Recognition of an HTH cro/C1-type domain by a nanobody

The starting design was a nanobody (VHH) modelled against an HTH cro/C1-type domain-containing protein from Gammaproteobacteria. All structures and changes in binding were predicted by computation, and none was checked by experiment.

Target sequence: MEALTGGRLTLGETIQAIRQCDEIKQSDFAKKLGVSKSYLCDLEKNRKEVSLKKAVEFAKILEYSEEFFVQLALEDMFERQGLHFELKVSKAA

Starting design: QVQLVESGGGLVQAGGSLRLSCAASGFTFSVWRMEWYRQAPGKEREGIAVIFSNGHGTRYADSVKGRFTISRDNAKNTVYLQMNSLKPEDTAVYYCNVITVSRPEPRSSYWGQGTQVTVSA

Modelled complex:
């Protein structure tokens, strides 16, 4: 039986948790990511679908794996369609 | 080291109540959502309750909605499951779970050892 959350974290939850671990205000974190505070608020609450380019940009800024953030963004896209896939992402050679 | 330790299970008659606890350590507890799962004999493990990091958002499986309540105490690094109106079909091992993200290990899922709940007719 599937978990209530599909057994996965969303990109928004991940970004929110990173911000909170570093004890950064939402407004300051939005500036760090190059987005508006309202955009970040929507992102953290999973009300905003993040483009793959933005996922890569956020990963670079936050010093997390680009492949991992892209994987989260893609899984979020699939989940919005009711699709439950486990994805692995690699950079092309 | 991430540790999750469940407690509070036991034998109870149908219609009774139990409160489970999950003590957490080794990670920043307050920023991650916490989940309760259960696994009955011969069945797959199922997610039954979720509490999000803000402490105000929860989700429940239909089978437990209205009877179970998940809560958390960030000062004690503990998540709770209040189980009321227990039925024999609630008999299972109950597990708490967290999924965290860290550098360089991007996504890790952690489980406790479980606590047995047995509901007699």
């Amino acid at each position: 039986m599937e978990a209530l959350t599909g057994g996965r974290l969303t990109l928004g939850e991940t970004i929110q948790a990173i911000r909170q671990c570093d004890e950064i205000k939402q407004s300051d974190f939005a500036k760090k990511l190059g987005v508006s505070k309202s955009y970040l608020c929507d992102l953290e609450k999973n009300r905003k679908e993040v483009s793959l380019k933005k996922a890569v940009e956020f990963a670079k800024i936050l010093e997390y794996s680009e492949e991992f953030f892209v994987q989260l963004a893609l899984e979020d896209m699939f989940e919005r369609q009711g699709l439950h896939f486990e994805l692995k992402v690699s950079k092309a050679a | 080291q991430v540790q999750l330790v469940e407690s509070g299970g036991g034998l109870v008659q149908a219609g009774g109540s139990l409160r489970l606890s999950c003590a957490a350590s080794g990670f920043t507890f307050s920023v991650w959502r916490m989940e309760w799962y259960r696994q009955a004999p011969g069945k797959e493990r199922e997610g039954i309750a979720v509490i999000f990091s803000n402490g105000h958002g929860t989700r429940y499986a239909d089978s437990v909605k209205g009877r179970f309540t998940i809560s958390r105490d960030n000062a004690k690094n503990t998540v709770y499951l209040q189980m009321n109106s227990l039925k024999p079909e609630d008999t299972a091992v109950y597990y708490c779970n967290v999924i965290t993200v860290s550098r360089p290990e991007p996504r890790s899922s952690y489980w406790g050892q479980g606590t047995q709940v047995t509901v007699s007719a």

Numbering is sequential along each chain, and residues belong to the binder unless marked as the target's.

In CDR1, T28, V31 and W32 lay along the helix bearing target A17, Q20 and C21, while R33 formed a salt bridge with target E13. The target's N-terminal loop ran past R33, E35, Y37, V50, R59 and I99. In CDR3, V101, R103, P106 and R107 covered an aromatic patch formed by target Y64 and F68.

1. T28->M/I99->K/V101->I changed residues that touched, respectively, target C21, target G7 and L9, and target T14, Y64 and F68. The predicted loss was large. No reliable placement emerged, though burying a lysine beside target L9 may have been costly.

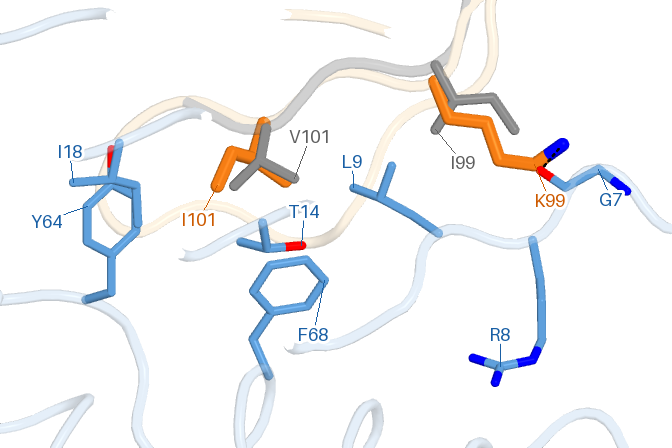
V101->I and I99->K are shown near target L9, Y64 and F68, with old side chains gray, new ones orange and target residues blue. In every panel, a dashed line is a polar contact in that particular model; some don't hold up in repeat predictions, and the text doesn't count them.

2. V50->E/T100->W replaced a CDR2 valine resting on target L4 and T5 and a CDR3 threonine without a lasting partner. Predicted affinity fell sharply. The modelled complex was too uncertain to implicate either mutation.

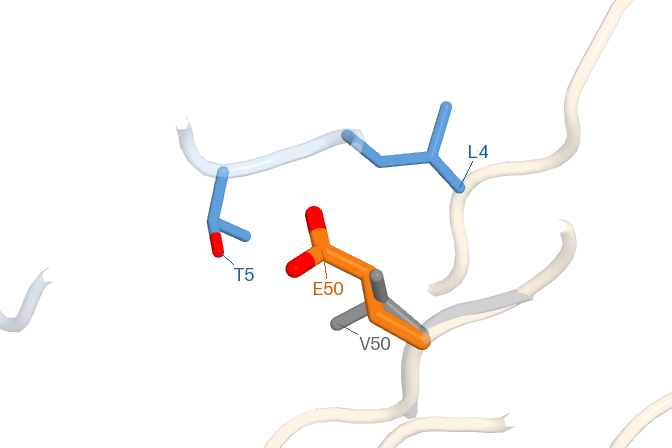
V50->E is overlaid on the earlier pose beside target L4 and T5.

3. S30->R/V50->D altered the same valine and a CDR1 serine that made no consistent contact. The predicted gain was large, and this became the working design. R30 formed a salt bridge with target E23 and a hydrogen bond to the backbone of target Q20. D50 still touched target L4, and Y37 gained a hydrogen bond to the backbone of target G7. The new charge pair probably helped, although neither mutation was tested alone.

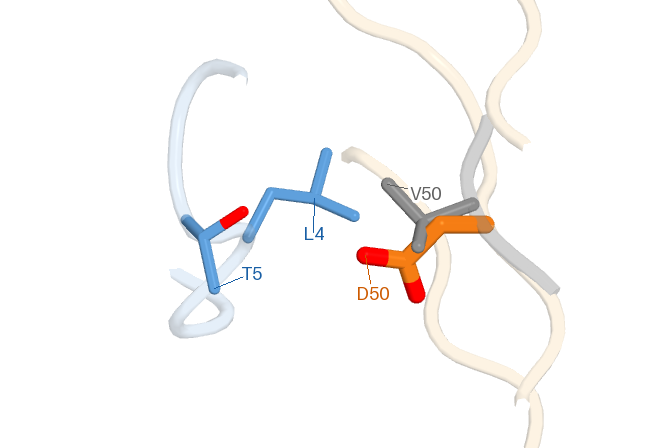
V50->D is shown beside target L4 and T5.

4. In T28->Y/S102->L/E105->D, the threonine had contacted target C21, the serine had grazed target Y64, and the glutamate had touched target F68 and hydrogen-bonded to target S65. The predicted effect was strongly negative. Without a dependable structure, crowding by tyrosine and the shorter reach of aspartate remained conjectures.

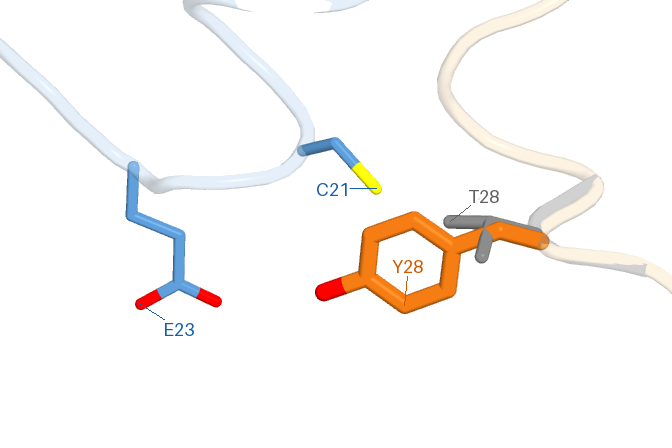
T28->Y is overlaid on the earlier pose near target C21 and E23.

5. V101->L/R103->K/P104->G reworked CDR3 around target Y64, where V101 also touched target T14 and F68, R103 hydrogen-bonded to the backbone of target L62, and P104 made only glancing contact. Predicted affinity rose, and the mutations were kept. L101 met target T14, F68 and F69, K103 formed a salt bridge with target E63, and W32 reached target T14. G104 had no regular partner. Better hydrophobic filling and charge pairing were plausible causes.

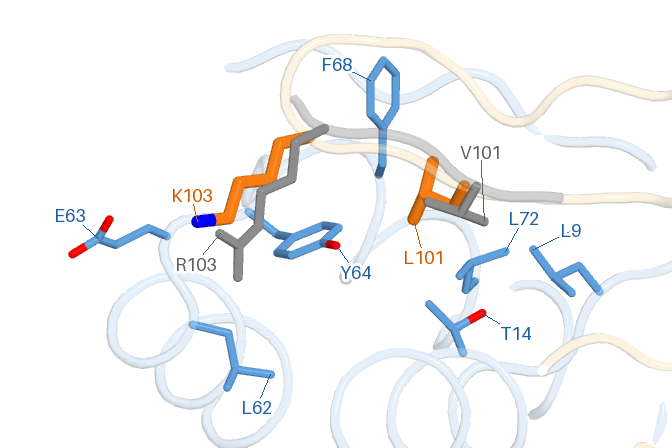
V101->L and R103->K are shown among target T14, E63, Y64 and F68.

6. S53->P/S102->E/R107->P replaced a serine hydrogen-bonded to target Q20, another skimming target Y64, and an arginine that touched target L9 and paired with target E75. The result was a predicted gain, and the variant became the working design. P107 lay against target F68, while P53 and E102 made only light contact. The prolines may have stiffened their loops enough to outweigh the lost polar bonds.

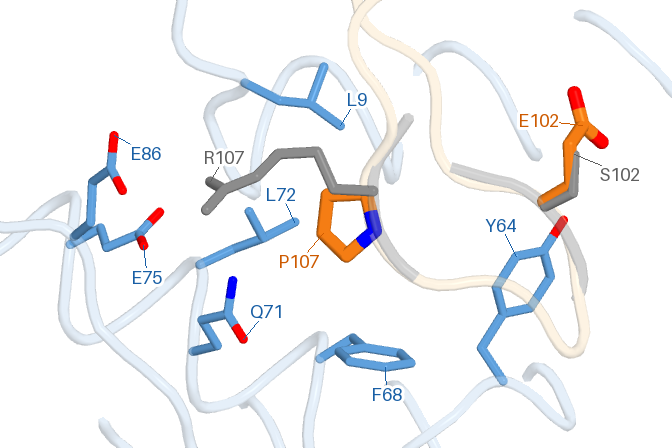
R107->P and S102->E are shown near target L9, Y64, F68 and E75.

7. T28->A/L101->W/P106->D changed the contact with target C21 and two residues lying on target F68. Predicted affinity dropped steeply. W101 touched target T14, I18 and Y64 but left both phenylalanines, D106 lost steady contact, and A28 scarcely reached target C21. Uncovering the aromatic patch was a likely cost.

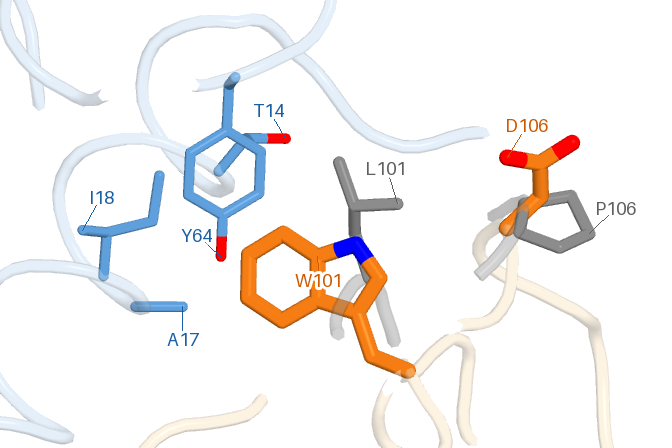
L101->W and P106->D appear near target T14, I18 and Y64, with the old binder overlaid on the new pose.

8. T28->D/I99->T/E102->D involved residues lying against target C21, along target G7 to L9, and at the edge of target Y64. The predicted effect was negative. T99 hydrogen-bonded to the backbone of target G7 but lost target R8, and R30, W32 and R33 also shed contacts. The added bond apparently did not repay the looser packing.

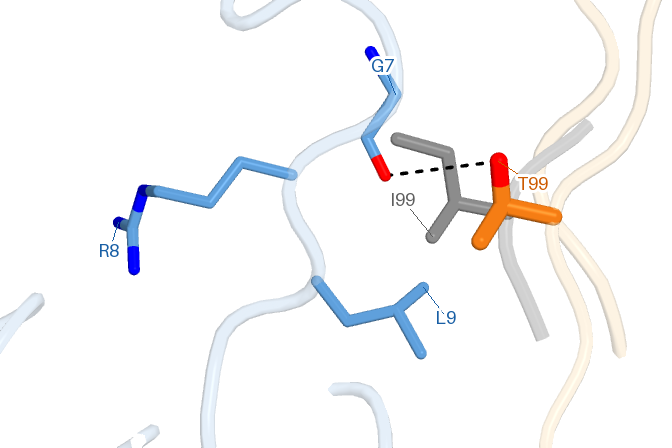
I99->T is shown beside target G7, R8 and L9.

9. G47->Y/K103->S/E105->L replaced a framework glycine close to target L4, the lysine paired with target E63, and a glutamate brushing target F68. A large predicted loss followed. The binder could not be placed with confidence; removal of the salt bridge or added framework bulk may have contributed.

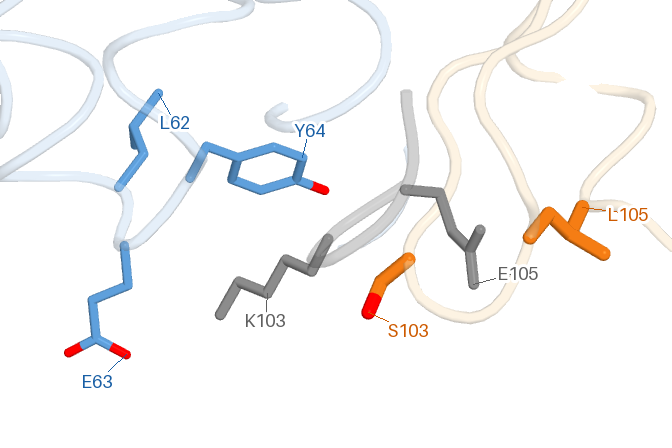
K103->S and E105->L are overlaid on the earlier pose near target L62, E63 and Y64.

10. I48->Y/A49->I/E102->Y enlarged two framework residues bordering target L4 and a CDR3 residue bordering target Y64. Predicted affinity fell far below that of the working design. The binder shifted, separating D50 from target L4 and W32 from target T14. The bulkier framework perhaps disturbed the seat of the target's N-terminal loop.

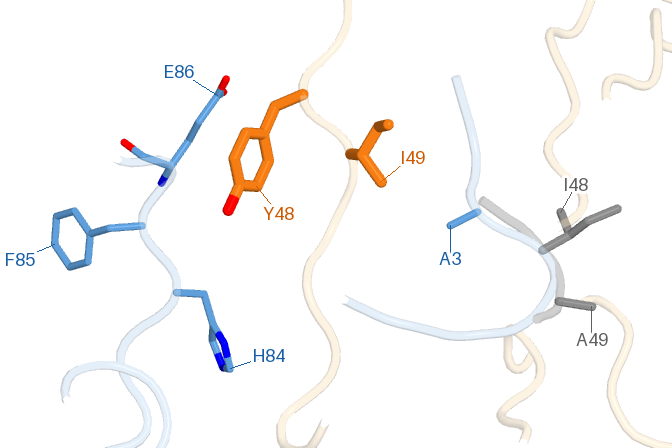
I48->Y and A49->I appear near target A3 and E86, with the old binder overlaid on the new pose.

11. In I48->L/D50->S/P53->S, the aspartate had rested on target L4, the isoleucine had grazed it, and the proline had grazed target Q20. The outcome was a predicted loss. The new residues touched the target only lightly, and Y37 and R59 lost hydrogen bonds to its backbone, suggesting a looser hold on the loop.

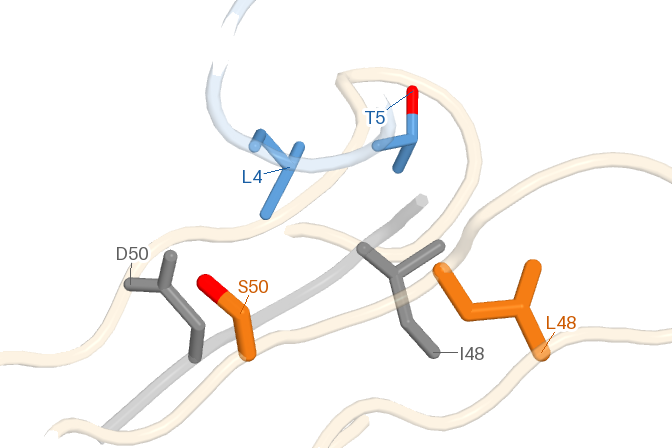
D50->S and I48->L are shown beside target L4 and T5.

12. I48->L/D50->S/T100->I repeated the two mutations near target L4 and changed a threonine at the fringe of target L9. Predicted affinity was essentially unchanged, and the working design stayed. I100 remained peripheral, and R59 lost some contacts. Comparison with variant 11 suggested that P53 was useful, that I100 compensated, or both.

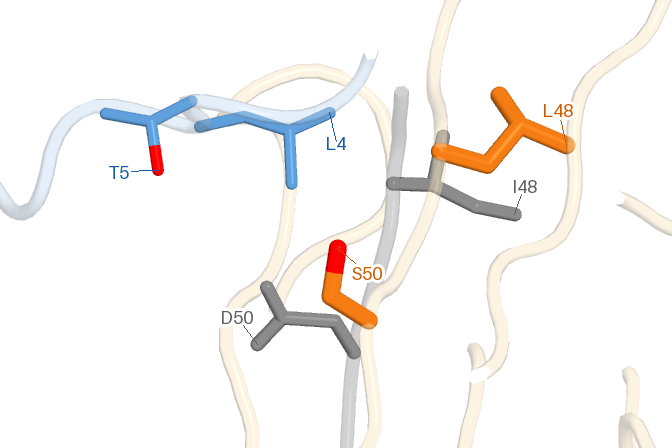
D50->S and I48->L are drawn with target L4 and T5.

13. V31->I/A49->M/P53->Q enlarged the valine lying on target A17, Q20 and C21 and replaced marginal contacts with target L4 and Q20. The predicted effect was strongly negative. I31 kept its partners and Q53 hydrogen-bonded to target Q16, but W32, L101 and K103 lost packing against target T14, F69 and E63, respectively. Extra bulk may have unsettled the wider interface.

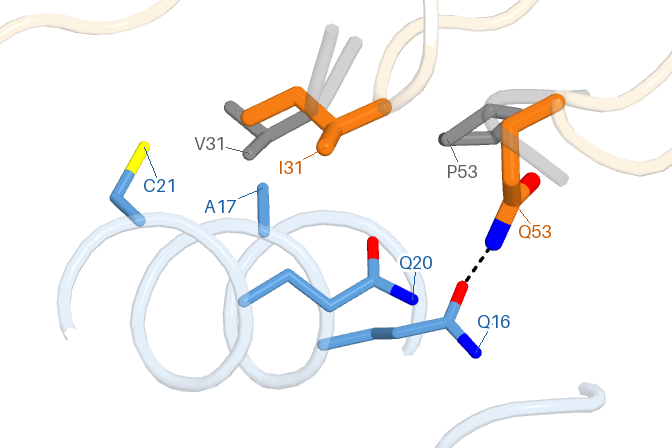
V31->I and P53->Q are shown against target Q16, A17, Q20 and C21.

14. R30->F/L101->V exchanged the arginine paired with target E23 and the leucine touching target T14, F68 and F69. The predicted loss was large. F30 merely brushed target Q20, while V101 met target Y64 and F68 without reaching target F69. Both the missing charge and the shorter side chain probably mattered.

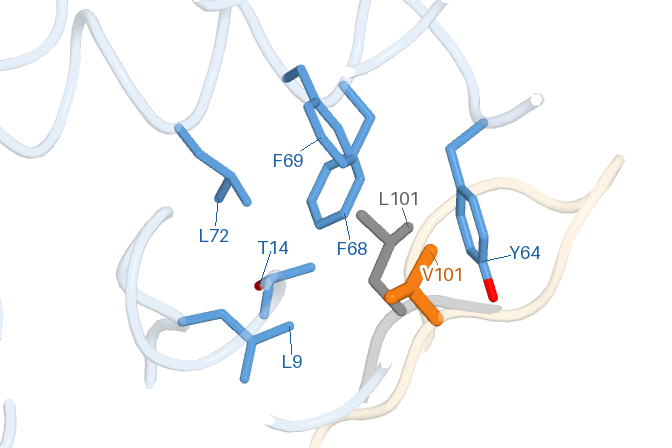
L101->V is shown among target T14, Y64, F68 and F69.

15. T28->R/A49->R/T100->A altered the contact with target C21 and slight contacts with target L4 and L9. Predicted affinity fell sharply. No trustworthy arrangement was found, though arginine at the normally inward-facing position 49 could have strained the nanobody's fold.

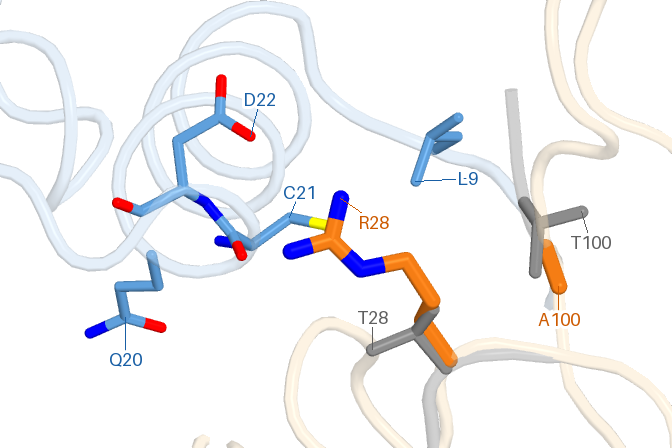
T28->R and T100->A are overlaid on the earlier pose near target L9 and C21.

16. I48->L/D50->G/T100->I removed the side chain resting on target L4 and changed residues bordering target L4 and L9. The predicted effect was neutral, and the variant was not adopted. R33 and E35 gained hydrogen bonds to target T5, and N54 to target Q20, perhaps offsetting those lost by Y37 and R59. Glycine thus served about as well as serine had in variant 12.

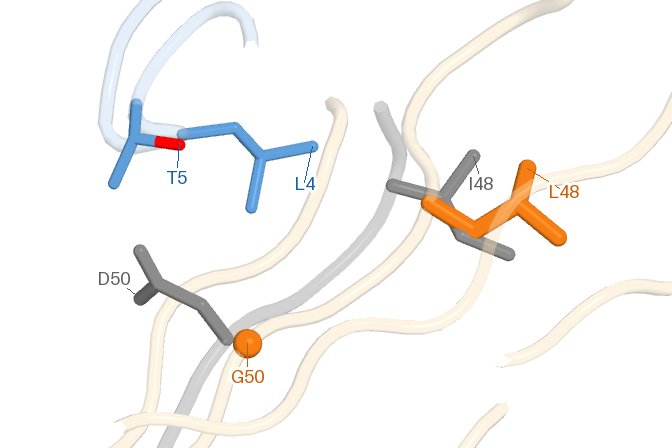
D50->G and I48->L are shown beside target L4 and T5.

The best design was variant 6, which carried S30->R/V50->D/S53->P/V101->L/S102->E/R103->K/P104->G/R107->P. Its interface was modelled with confidence, and its predicted gain over the start was large.

Final design: QVQLVESGGGLVQAGGSLRLSCAASGFTFRVWRMEWYRQAPGKEREGIADIFPNGHGTRYADSVKGRFTISRDNAKNTVYLQMNSLKPEDTAVYYCNVITLEKGEPPSSYWGQGTQVTVSA

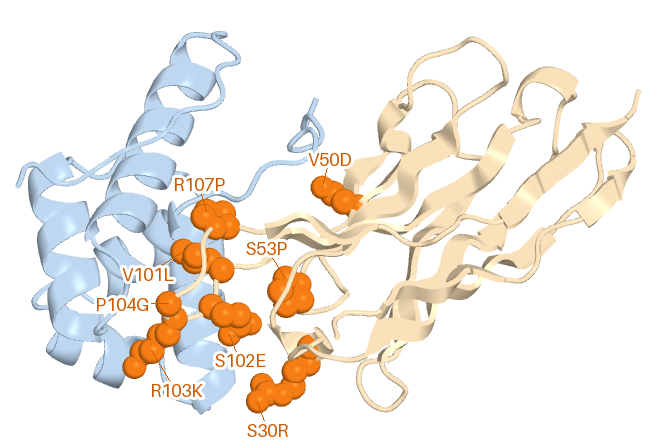
The final complex is shown with the target pale blue, the binder pale orange and side chains that differ from the start as orange spheres.

The predictions favored a hydrophobic centre flanked by salt bridges, although grouped mutations left individual contributions uncertain. The centre called for nonpolar side chains: V31 and W32 on the helix around target A17, I99 beside target L9, and L101, P106 and P107 around target F68. Positive side chains at 30, 33 and 103 matched target E23, E13 and E63, while Y37 and R59 hydrogen-bonded to the target's N-terminal loop. Position 50 accepted aspartate or, alongside L48 and I100, serine or glycine. The predictions also favored keeping T28 and P53, and avoiding added bulk at framework positions 47 to 49, polar residues at 99 or 106, and tryptophan at 101.